Target, a type II toxin-antitoxin system RelE/ParE family toxin from Euryarchaeota: MTYRVKIHKQVVKALQSLPKAHYRRFLEFRDILEYEPVPREKFDVIKLEGTGDLDLYRARLGDYRVIYSVNWKDKVIKILKLKPRGRAYK

Starting design, a 64-residue minibinder: SEDDKVERKLLLAFEKLTKTGDYDIAEFVYNEIIQSEEFKALPKEKQEKVIKRMKKRLEEIAKQ

Folding the sequences together gives this model.
Amino acid sequence: MTYRVKIHKQVVKALQSLPKAHYRRFLEFRDILEYEPVPREKFDVIKLEGTGDLDLYRARLGDYRVIYSVNWKDKVIKILKLKPRGRAYK
Amino acid sequence: SEDDKVERKLLLAFEKLTKTGDYDIAEFVYNEIIQSEEFKALPKEKQEKVIKRMKKRLEEIAKQ
């Protein structure tokens, strides 16, 4: 285990409303982040902004996007937001 | 000075990392900066300047 993954309280709340398949993919993502902080191919990760010490990323988990931070010095990842990937407006 | 360079670096980092205007992300970045060793090493007057600038941005984001 290389990185400690923390989940922002608003994300914990958002997880409660996810369909089971989406929740399962989120758990897989969280587990992968412990060993691979930027899993570009599996989750189509892009870097949003960064300083080299603290970087922000966006990952795609099917119909959802995840915003997370990597603190490279402290080896801490914090999952900050879950967002719908597109508009499913009716 | 070195302290001026650090102050400028921290403020630029805050502006870059908070571009989206999301309050939860901005609050997270604020807390990361004030807990950083670079920030803690600044003289008190420069720490207060950095905090004042970051809090102003947080207030602007909160009003959106």
């Amino acid at each position: 285990m290389t990185y400690r993954v923390k989940i922002h309280k608003q994300v914990v709340k958002a997880l409660q409303s996810l369909p089971k398949a989406h929740y399962r993919r989120f758990l897989e993502f969280r587990d992968i982040l412990e060993y691979e902080p930027v899993p570009r191919e599996k989750f189509d990760v892009i870097k949003l902004e960064g300083t080299g010490d603290l970087d922000l990323y966006r990952a795609r988990l099917g119909d959802y996007r995840v915003i997370y931070s990597v603190n490279w010095k402290d080896k801490v990842i914090k999952i900050l937001k879950l967002k719908p990937r597109g508009r499913a407006y009716k | 000075s070195e302290d001026d360079k650090v102050e400028r670096k921290l403020l630029l980092a805050f502006e870059k990392l908070t571009k989206t205007g999301d309050y939860d992300i901005a609050e997270f970045v604020y807390n990361e900066i004030i807990q950083s060793e670079e920030f803690k090493a600044l003289p008190k007057e420069k720490q207060e300047k950095v905090i004042k600038r970051m809090k102003k941005r947080l207030e602007e984001i909160a009003k959106q």

The site lies mainly on the target's strands, where nonpolar Leu54, Leu56 and Leu80 are accompanied by charged Glu49, Lys78 and Lys81. The binder faces it with two helices and their connecting loop. All structures and binding outcomes here are computed predictions, not measurements. Each mutant carries substitutions in the binder and is compared with the reference, the best design so far.

## Mutant 1

True or false: K16M would cost the binder some of its binding.

Prediction: True, binding is lost. Binder Lys16, in helix 1, hydrogen-bonds to the backbone of target Gly50. Methionine's side chain cannot donate that bond and only grazes target Glu49 and Gly50, which probably explains the loss.

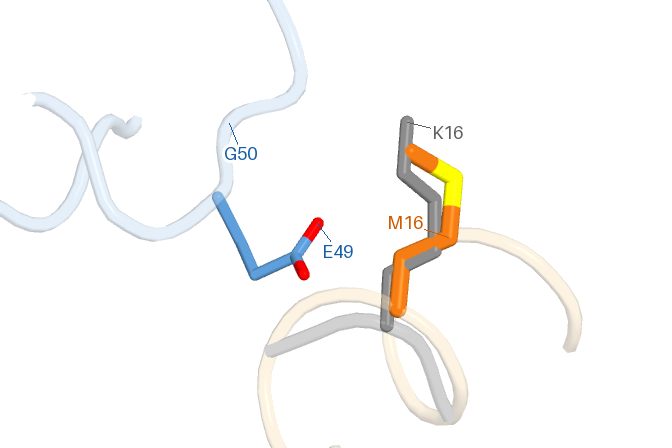
K16M beside target Glu49 and Gly50, with the old side chain gray, the new one orange and target residues blue. These views use one predicted model apiece and draw its polar contacts as dashes; only those that persist from model to model count as bonds in the text.

## Mutant 2

Is K19M/I25L affinity-enhancing, affinity-reducing or affinity-neutral?

Prediction: Strongly affinity-reducing. In the reference, binder Ile25 in helix 2 rests against target Lys81, while the binder's loop residue Lys19 skims target Glu49. The mutant cannot be placed reliably. Leucine's different branching may spoil the fit, but neither substitution is tested alone.

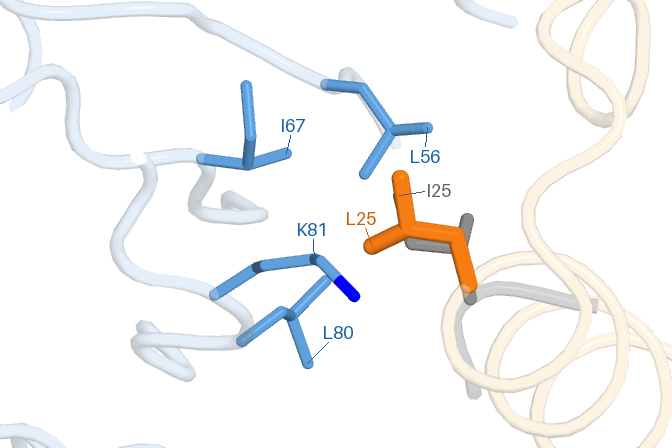
I25L with target Leu56, Ile67, Leu80 and Lys81.

## Mutant 3

In what direction, if any, would L17M/E27L move binding?

Prediction: Downward. Binder Leu17, in helix 1, lies against target Glu49, Gly50, Thr51, Leu54 and Leu56; here methionine gives up Gly50 and Thr51. Binder position 27, in helix 2, has no lasting contact either way, though losing its charge could matter indirectly.

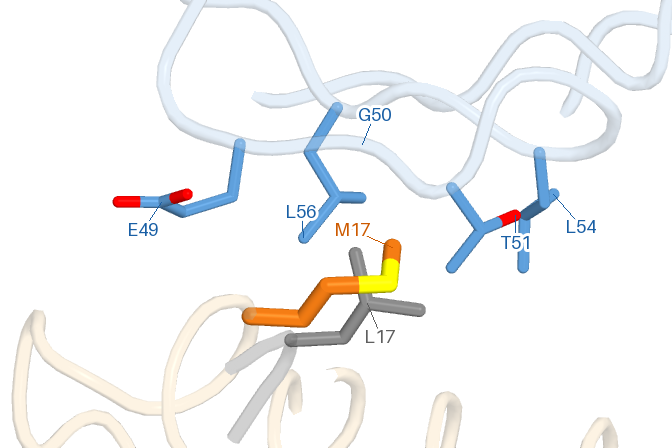
L17M with target Glu49, Gly50, Thr51, Leu54 and Leu56.

## Mutant 4

What's the binding verdict on K16R/F28W?

Prediction: Unfavorable, with weaker binding. Binder Phe28, in helix 2, nestles among target Leu54, Ser69, Lys78 and Leu80. The mutant has no dependable bound arrangement. Tryptophan may be too bulky there, although the binder's backbone-bonding Lys16 changes too.

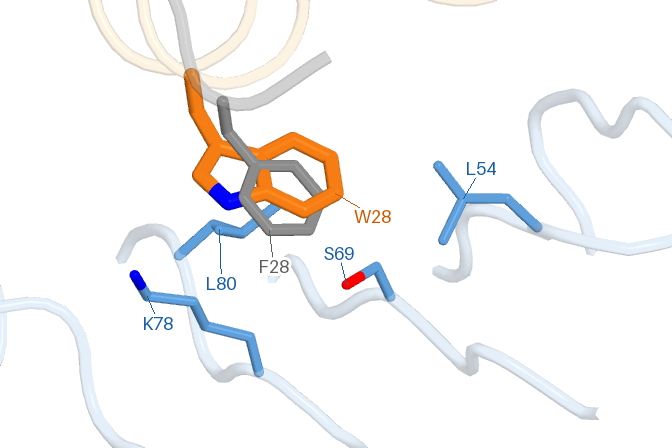
F28W with target Leu54, Ser69, Lys78 and Leu80.

## Mutant 5

Would the binder bind better or worse after A13T/L17A/F28K?

Prediction: Much worse, with no convincing placement. Binder Ala13, in helix 1, only brushes target Thr51, but binder Leu17 and Phe28 cover the target's leucines. Shrinking one and charging the other probably strips away much of the nonpolar interface.

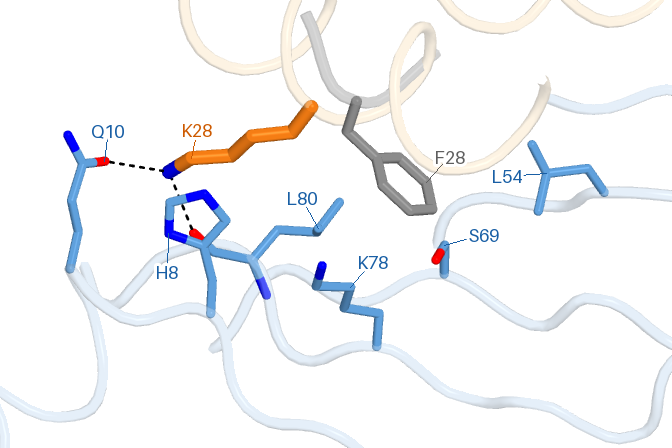
F28K with target His8, Gln10, Leu54, Ser69, Lys78 and Leu80.

## Mutant 6

True or false: K16R/L17M would weaken binding.

Prediction: False; it gains binding and replaces the starting design as the reference. Binder Arg16 leans on target Glu49 in place of lysine's backbone bond, and Met17 keeps all of leucine's partners. Binder Ala13 also settles against target Thr51, and binder Ile25 against target Leu80. Flexible methionine may let the helices seat more closely. Both substitutions appear in earlier losing pairs, so a pair's result need not hold for each member.

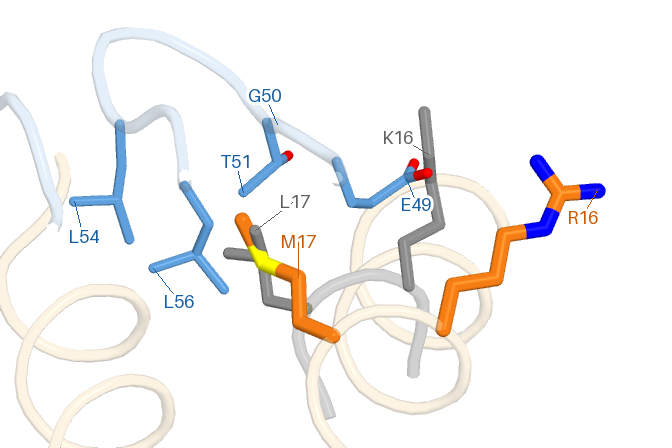
K16R/L17M with target Glu49, Gly50, Thr51, Leu54 and Leu56.

## Mutant 7

How would you categorise I33F: affinity-enhancing, affinity-reducing or affinity-neutral?

Prediction: Affinity-enhancing, and it is carried forward. Binder Ile33, in helix 2, scarcely reaches Thr51 in a target loop, whereas phenylalanine sits against it, plausibly because the ring spans the gap. Binder Arg16 also gains a salt bridge to target Glu49 and a hydrogen bond to the target's Gly50 backbone.

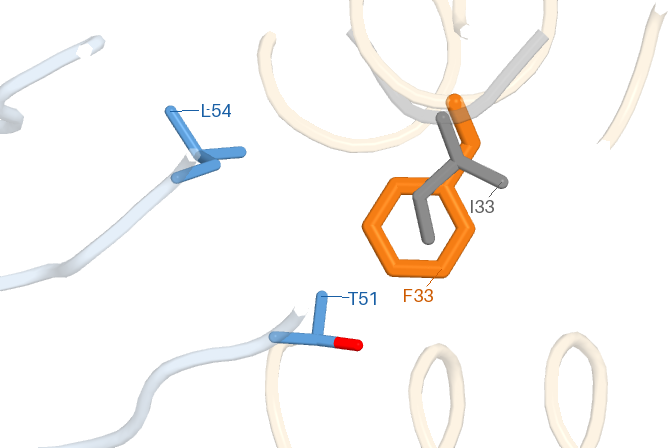
I33F with target Thr51 and Leu54.

## Mutant 8

Which way, if any, would A13M/D22E move binding?

Prediction: Sharply downward. Binder residue 13 leaves target Thr51 for Glu49, Gly50 and Leu56. In the binder's loop, Glu22 keeps aspartate's salt bridge to target Lys81 and adds one to Lys83, but loses the packing against Lys81.

The binder shifts: its Lys9 and Leu10 now meet target Thr51, its Met17 loses target Gly50 and Thr51, and its Arg16 loses the backbone bond. Met13 may be crowding Met17, so that new contacts displace better ones.

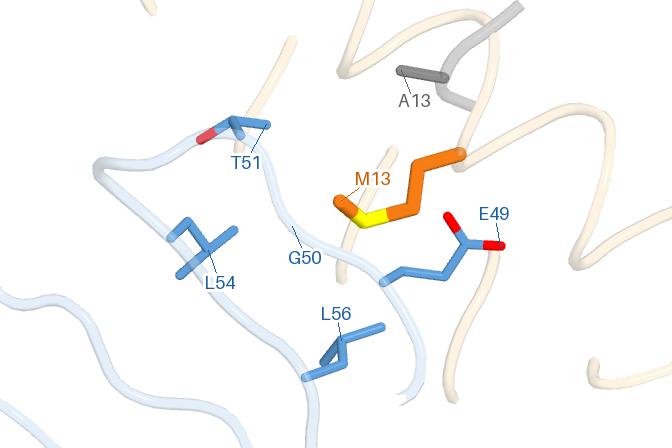
A13M with target Glu49, Gly50, Thr51, Leu54 and Leu56, the old binder overlaid on the new pose.

## Mutant 9

What's the binding verdict on M17L?

Prediction: Unfavorable; binding weakens. Leucine retains target Glu49 and Leu56 but loses Gly50, Thr51 and Leu54. Packing also lapses between binder Ala13 and target Thr51, and between binder Arg16 and target Glu49. This lone reversal shows that methionine is favored in this background, perhaps because an unbranched chain follows the surface better.

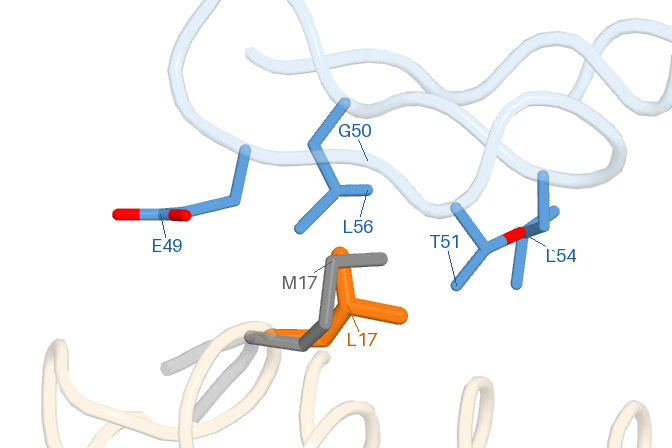
M17L with target Glu49, Gly50, Thr51, Leu54 and Leu56.

## Mutant 10

Would binding be better or worse after M17V/F28L/E32T?

Prediction: Far worse, and the binder's position becomes uncertain. In the reference, binder Glu32 in helix 2 lies against target Leu54 and hydrogen-bonds to target Asn71. Binder Met17 and Phe28 also touch that leucine, so shrinking all three probably leaves it poorly covered.

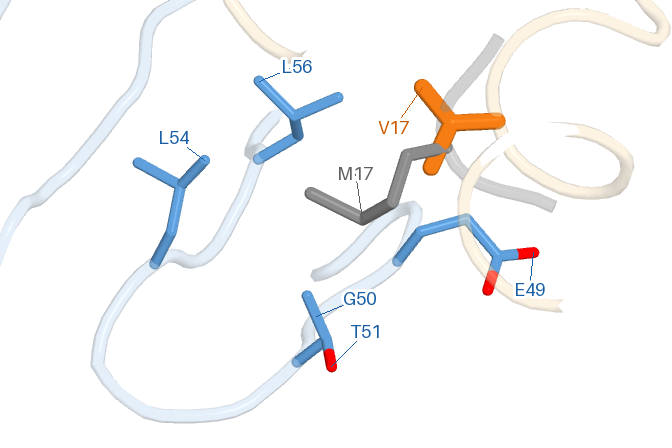
M17V, overlaid on the reference pose, with target Glu49, Gly50, Thr51, Leu54 and Leu56.

## Mutant 11

True or false: R16K/M17L/F33L would cost some binding.

Prediction: True, binding drops. Binder Lys16 keeps the bond to target Gly50 but lacks arginine's packing and salt bridge with target Glu49. Binder Leu17 misses target Leu54, and binder Leu33 loses target Thr51. Shorter reach at these positions is a plausible cause.

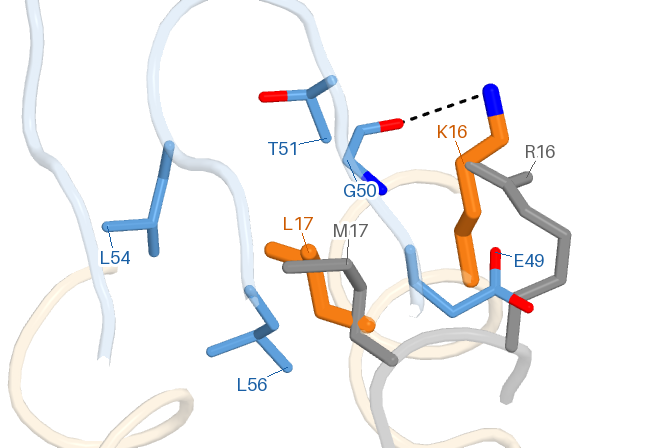
R16K/M17L with target Glu49, Gly50, Thr51, Leu54 and Leu56.

## Mutant 12

Is A13Q/D24N/Q35R affinity-enhancing, affinity-reducing or affinity-neutral?

Prediction: Affinity-enhancing, making this the new reference. Binder Gln13 keeps alanine's contact with target Thr51. In binder helix 2, Asn24 stays against target His8 but lacks aspartate's salt bridge to target Lys81, while Arg35 bridges to target Asp74 where glutamine has no stable partner.

The new charge pair may outweigh the losses, which include binder Arg16's backbone bond and Met17's contacts with target Glu49 and Thr51. No single substitution can be credited, however.

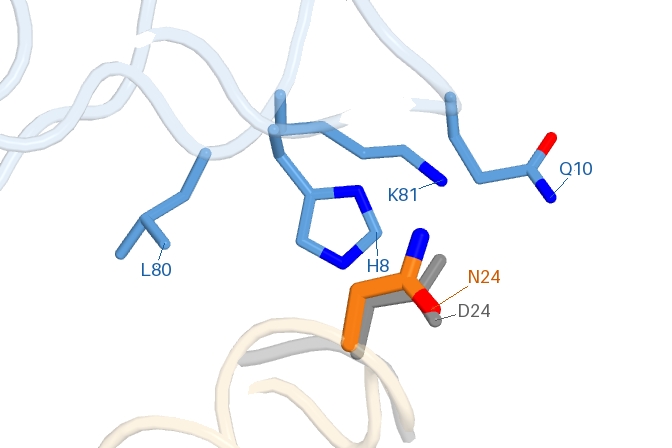
D24N with target His8, Gln10, Leu80 and Lys81.

## Mutant 13

In what direction, if any, would M17E/N24Y move binding?

Prediction: Steeply downward, with no trustworthy docking. Binder Met17 covers target Gly50, Leu54 and Leu56, where burying glutamate's charge is likely to be costly. Replacing binder Asn24 with a large ring beside target His8 may contribute.

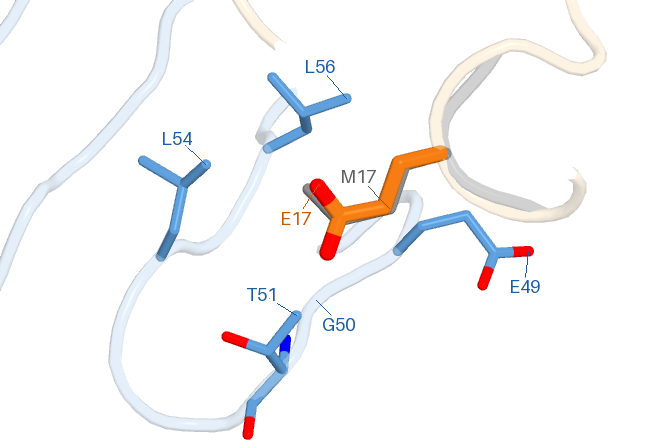
M17E, overlaid on the reference pose, with target Glu49, Gly50, Thr51, Leu54 and Leu56.

## Mutant 14

What's the binding verdict on T20I/E38K?

Prediction: Favorable, with stronger binding, so both substitutions join the reference. Thr20 in the binder's loop has no consistent partner, and isoleucine only grazes target Leu48 and Ile67. Binder position 38, in helix 3, makes no regular contact before or after. A little extra nonpolar contact may help, but the contacts do not really explain the gain.

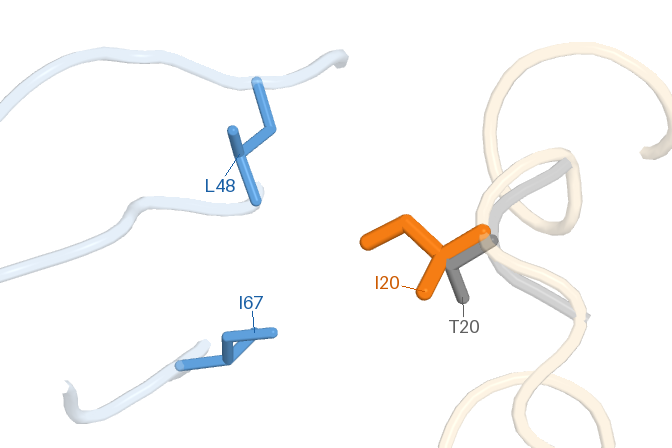
T20I with target Leu48 and Ile67.

## Mutant 15

Would the binder bind better or worse after Q13S/R16H/F33Q?

Prediction: Much worse, and no clear binding mode emerges. In the reference, binder Gln13 and Phe33 both press on target Thr51, while binder Arg16 lightly touches target Glu49. Small serine and polar glutamine may together loosen the hold on that target loop.

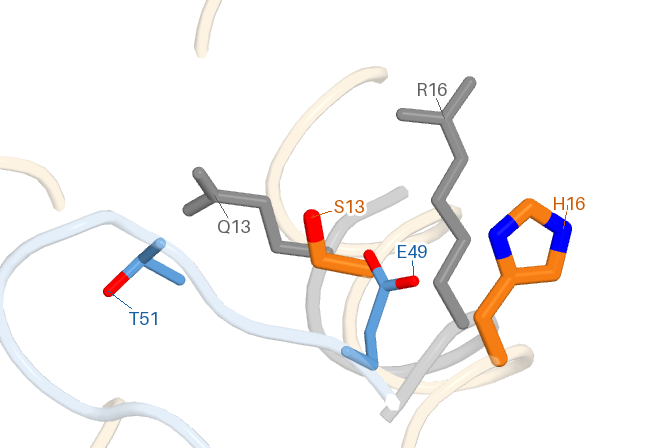
Q13S/R16H with target Glu49 and Thr51.

## Mutant 16

True or false: F28E/E32R would reduce binding.

Prediction: True, by a wide margin. Binder Glu28 still touches target Lys78 and Leu80, gaining a salt bridge to the former and a hydrogen bond to target Ser69, but loses target Leu54. Binder Arg32 lies against target Leu54 and Asn71, trading the Asn71 hydrogen bond for salt bridges to target Asp53 and Asp74.

Binder Arg35 loses its own bridge to that Asp74, while binder Arg16 and Met17 regain contacts around target Glu49 and Gly50. Charged groups must shed water to pair, so the new bridges probably cannot repay the loss of a buried ring.

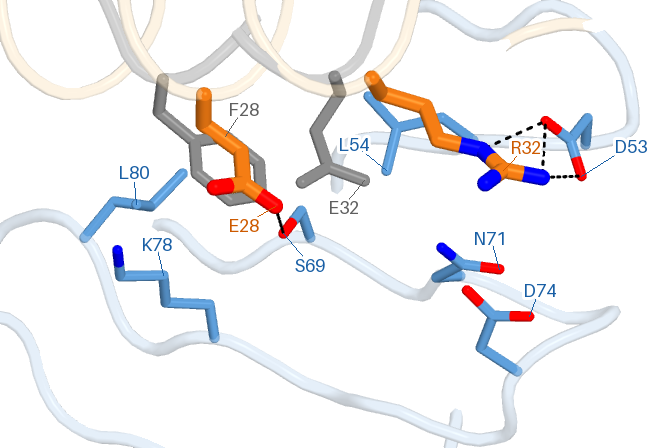
F28E/E32R with target Asp53, Leu54, Ser69, Asn71, Asp74, Lys78 and Leu80.

## Mutant 17

How would you categorise K19T/I25Y: affinity-enhancing, affinity-reducing or affinity-neutral?

Prediction: Strongly affinity-reducing, without a reliable bound structure. In the reference, binder Ile25 fits against target Ile67 and Leu80, where tyrosine may be too large. Binder Lys19 merely skims target Glu49, but it changes in both mutants that alter Ile25, so their effects cannot be separated.

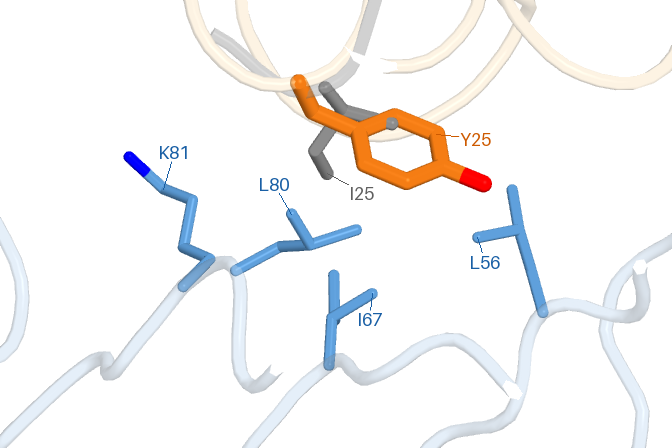
I25Y, overlaid on the reference pose, with target Leu56, Ile67, Leu80 and Lys81.

## What this target wants

The best design overall is mutant 14, which carries A13Q/K16R/L17M/T20I/D24N/I33F/Q35R/E38K and is predicted to bind far better than the start.

Its sequence: SEDDKVERKLLLQFERMTKIGDYNIAEFVYNEFIRSEKFKALPKEKQEKVIKRMKKRLEEIAKQ

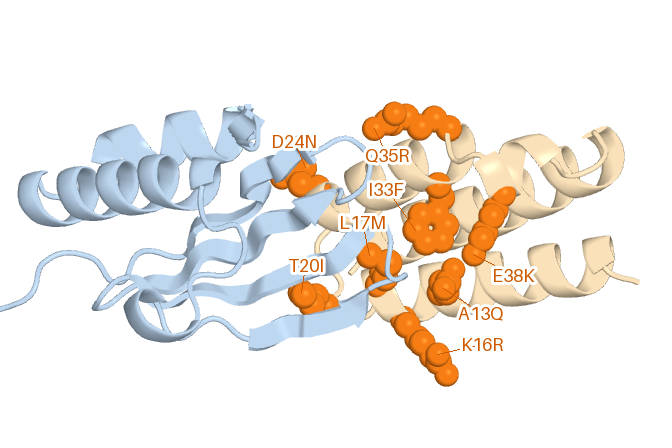
The final complex, with the target pale blue, the binder pale orange and side chains that differ from the start as orange spheres.

The predictions favor a well-fitted nonpolar core on the target's strands. The binder supplies flexible Met17 over target Gly50, Leu54 and Leu56, branched Ile25 against target Ile67 and Leu80, and aromatic Phe28 among target Leu54, Ser69, Lys78 and Leu80. Target Thr51 is best served by phenylalanine at binder position 33, alongside glutamine or alanine at 13. Met17 and Phe33 have the clearest support, since each is tested alone.

Around that core, the favored design pairs binder Asp22 with target Lys81, binder Asn24 with target His8, binder Glu32 with target Asn71, and binder Arg35 with target Asp74. A long, positively charged side chain appears to suit binder position 16, near target Glu49.

The predictions disfavor designs that shrink or charge binder positions 17 and 28, enlarge Phe28, replace Ile25 together with Lys19, or place methionine at 13 or 16, though most of these warnings come from combined substitutions. Extra salt bridges are not expected to make up for a disrupted nonpolar core.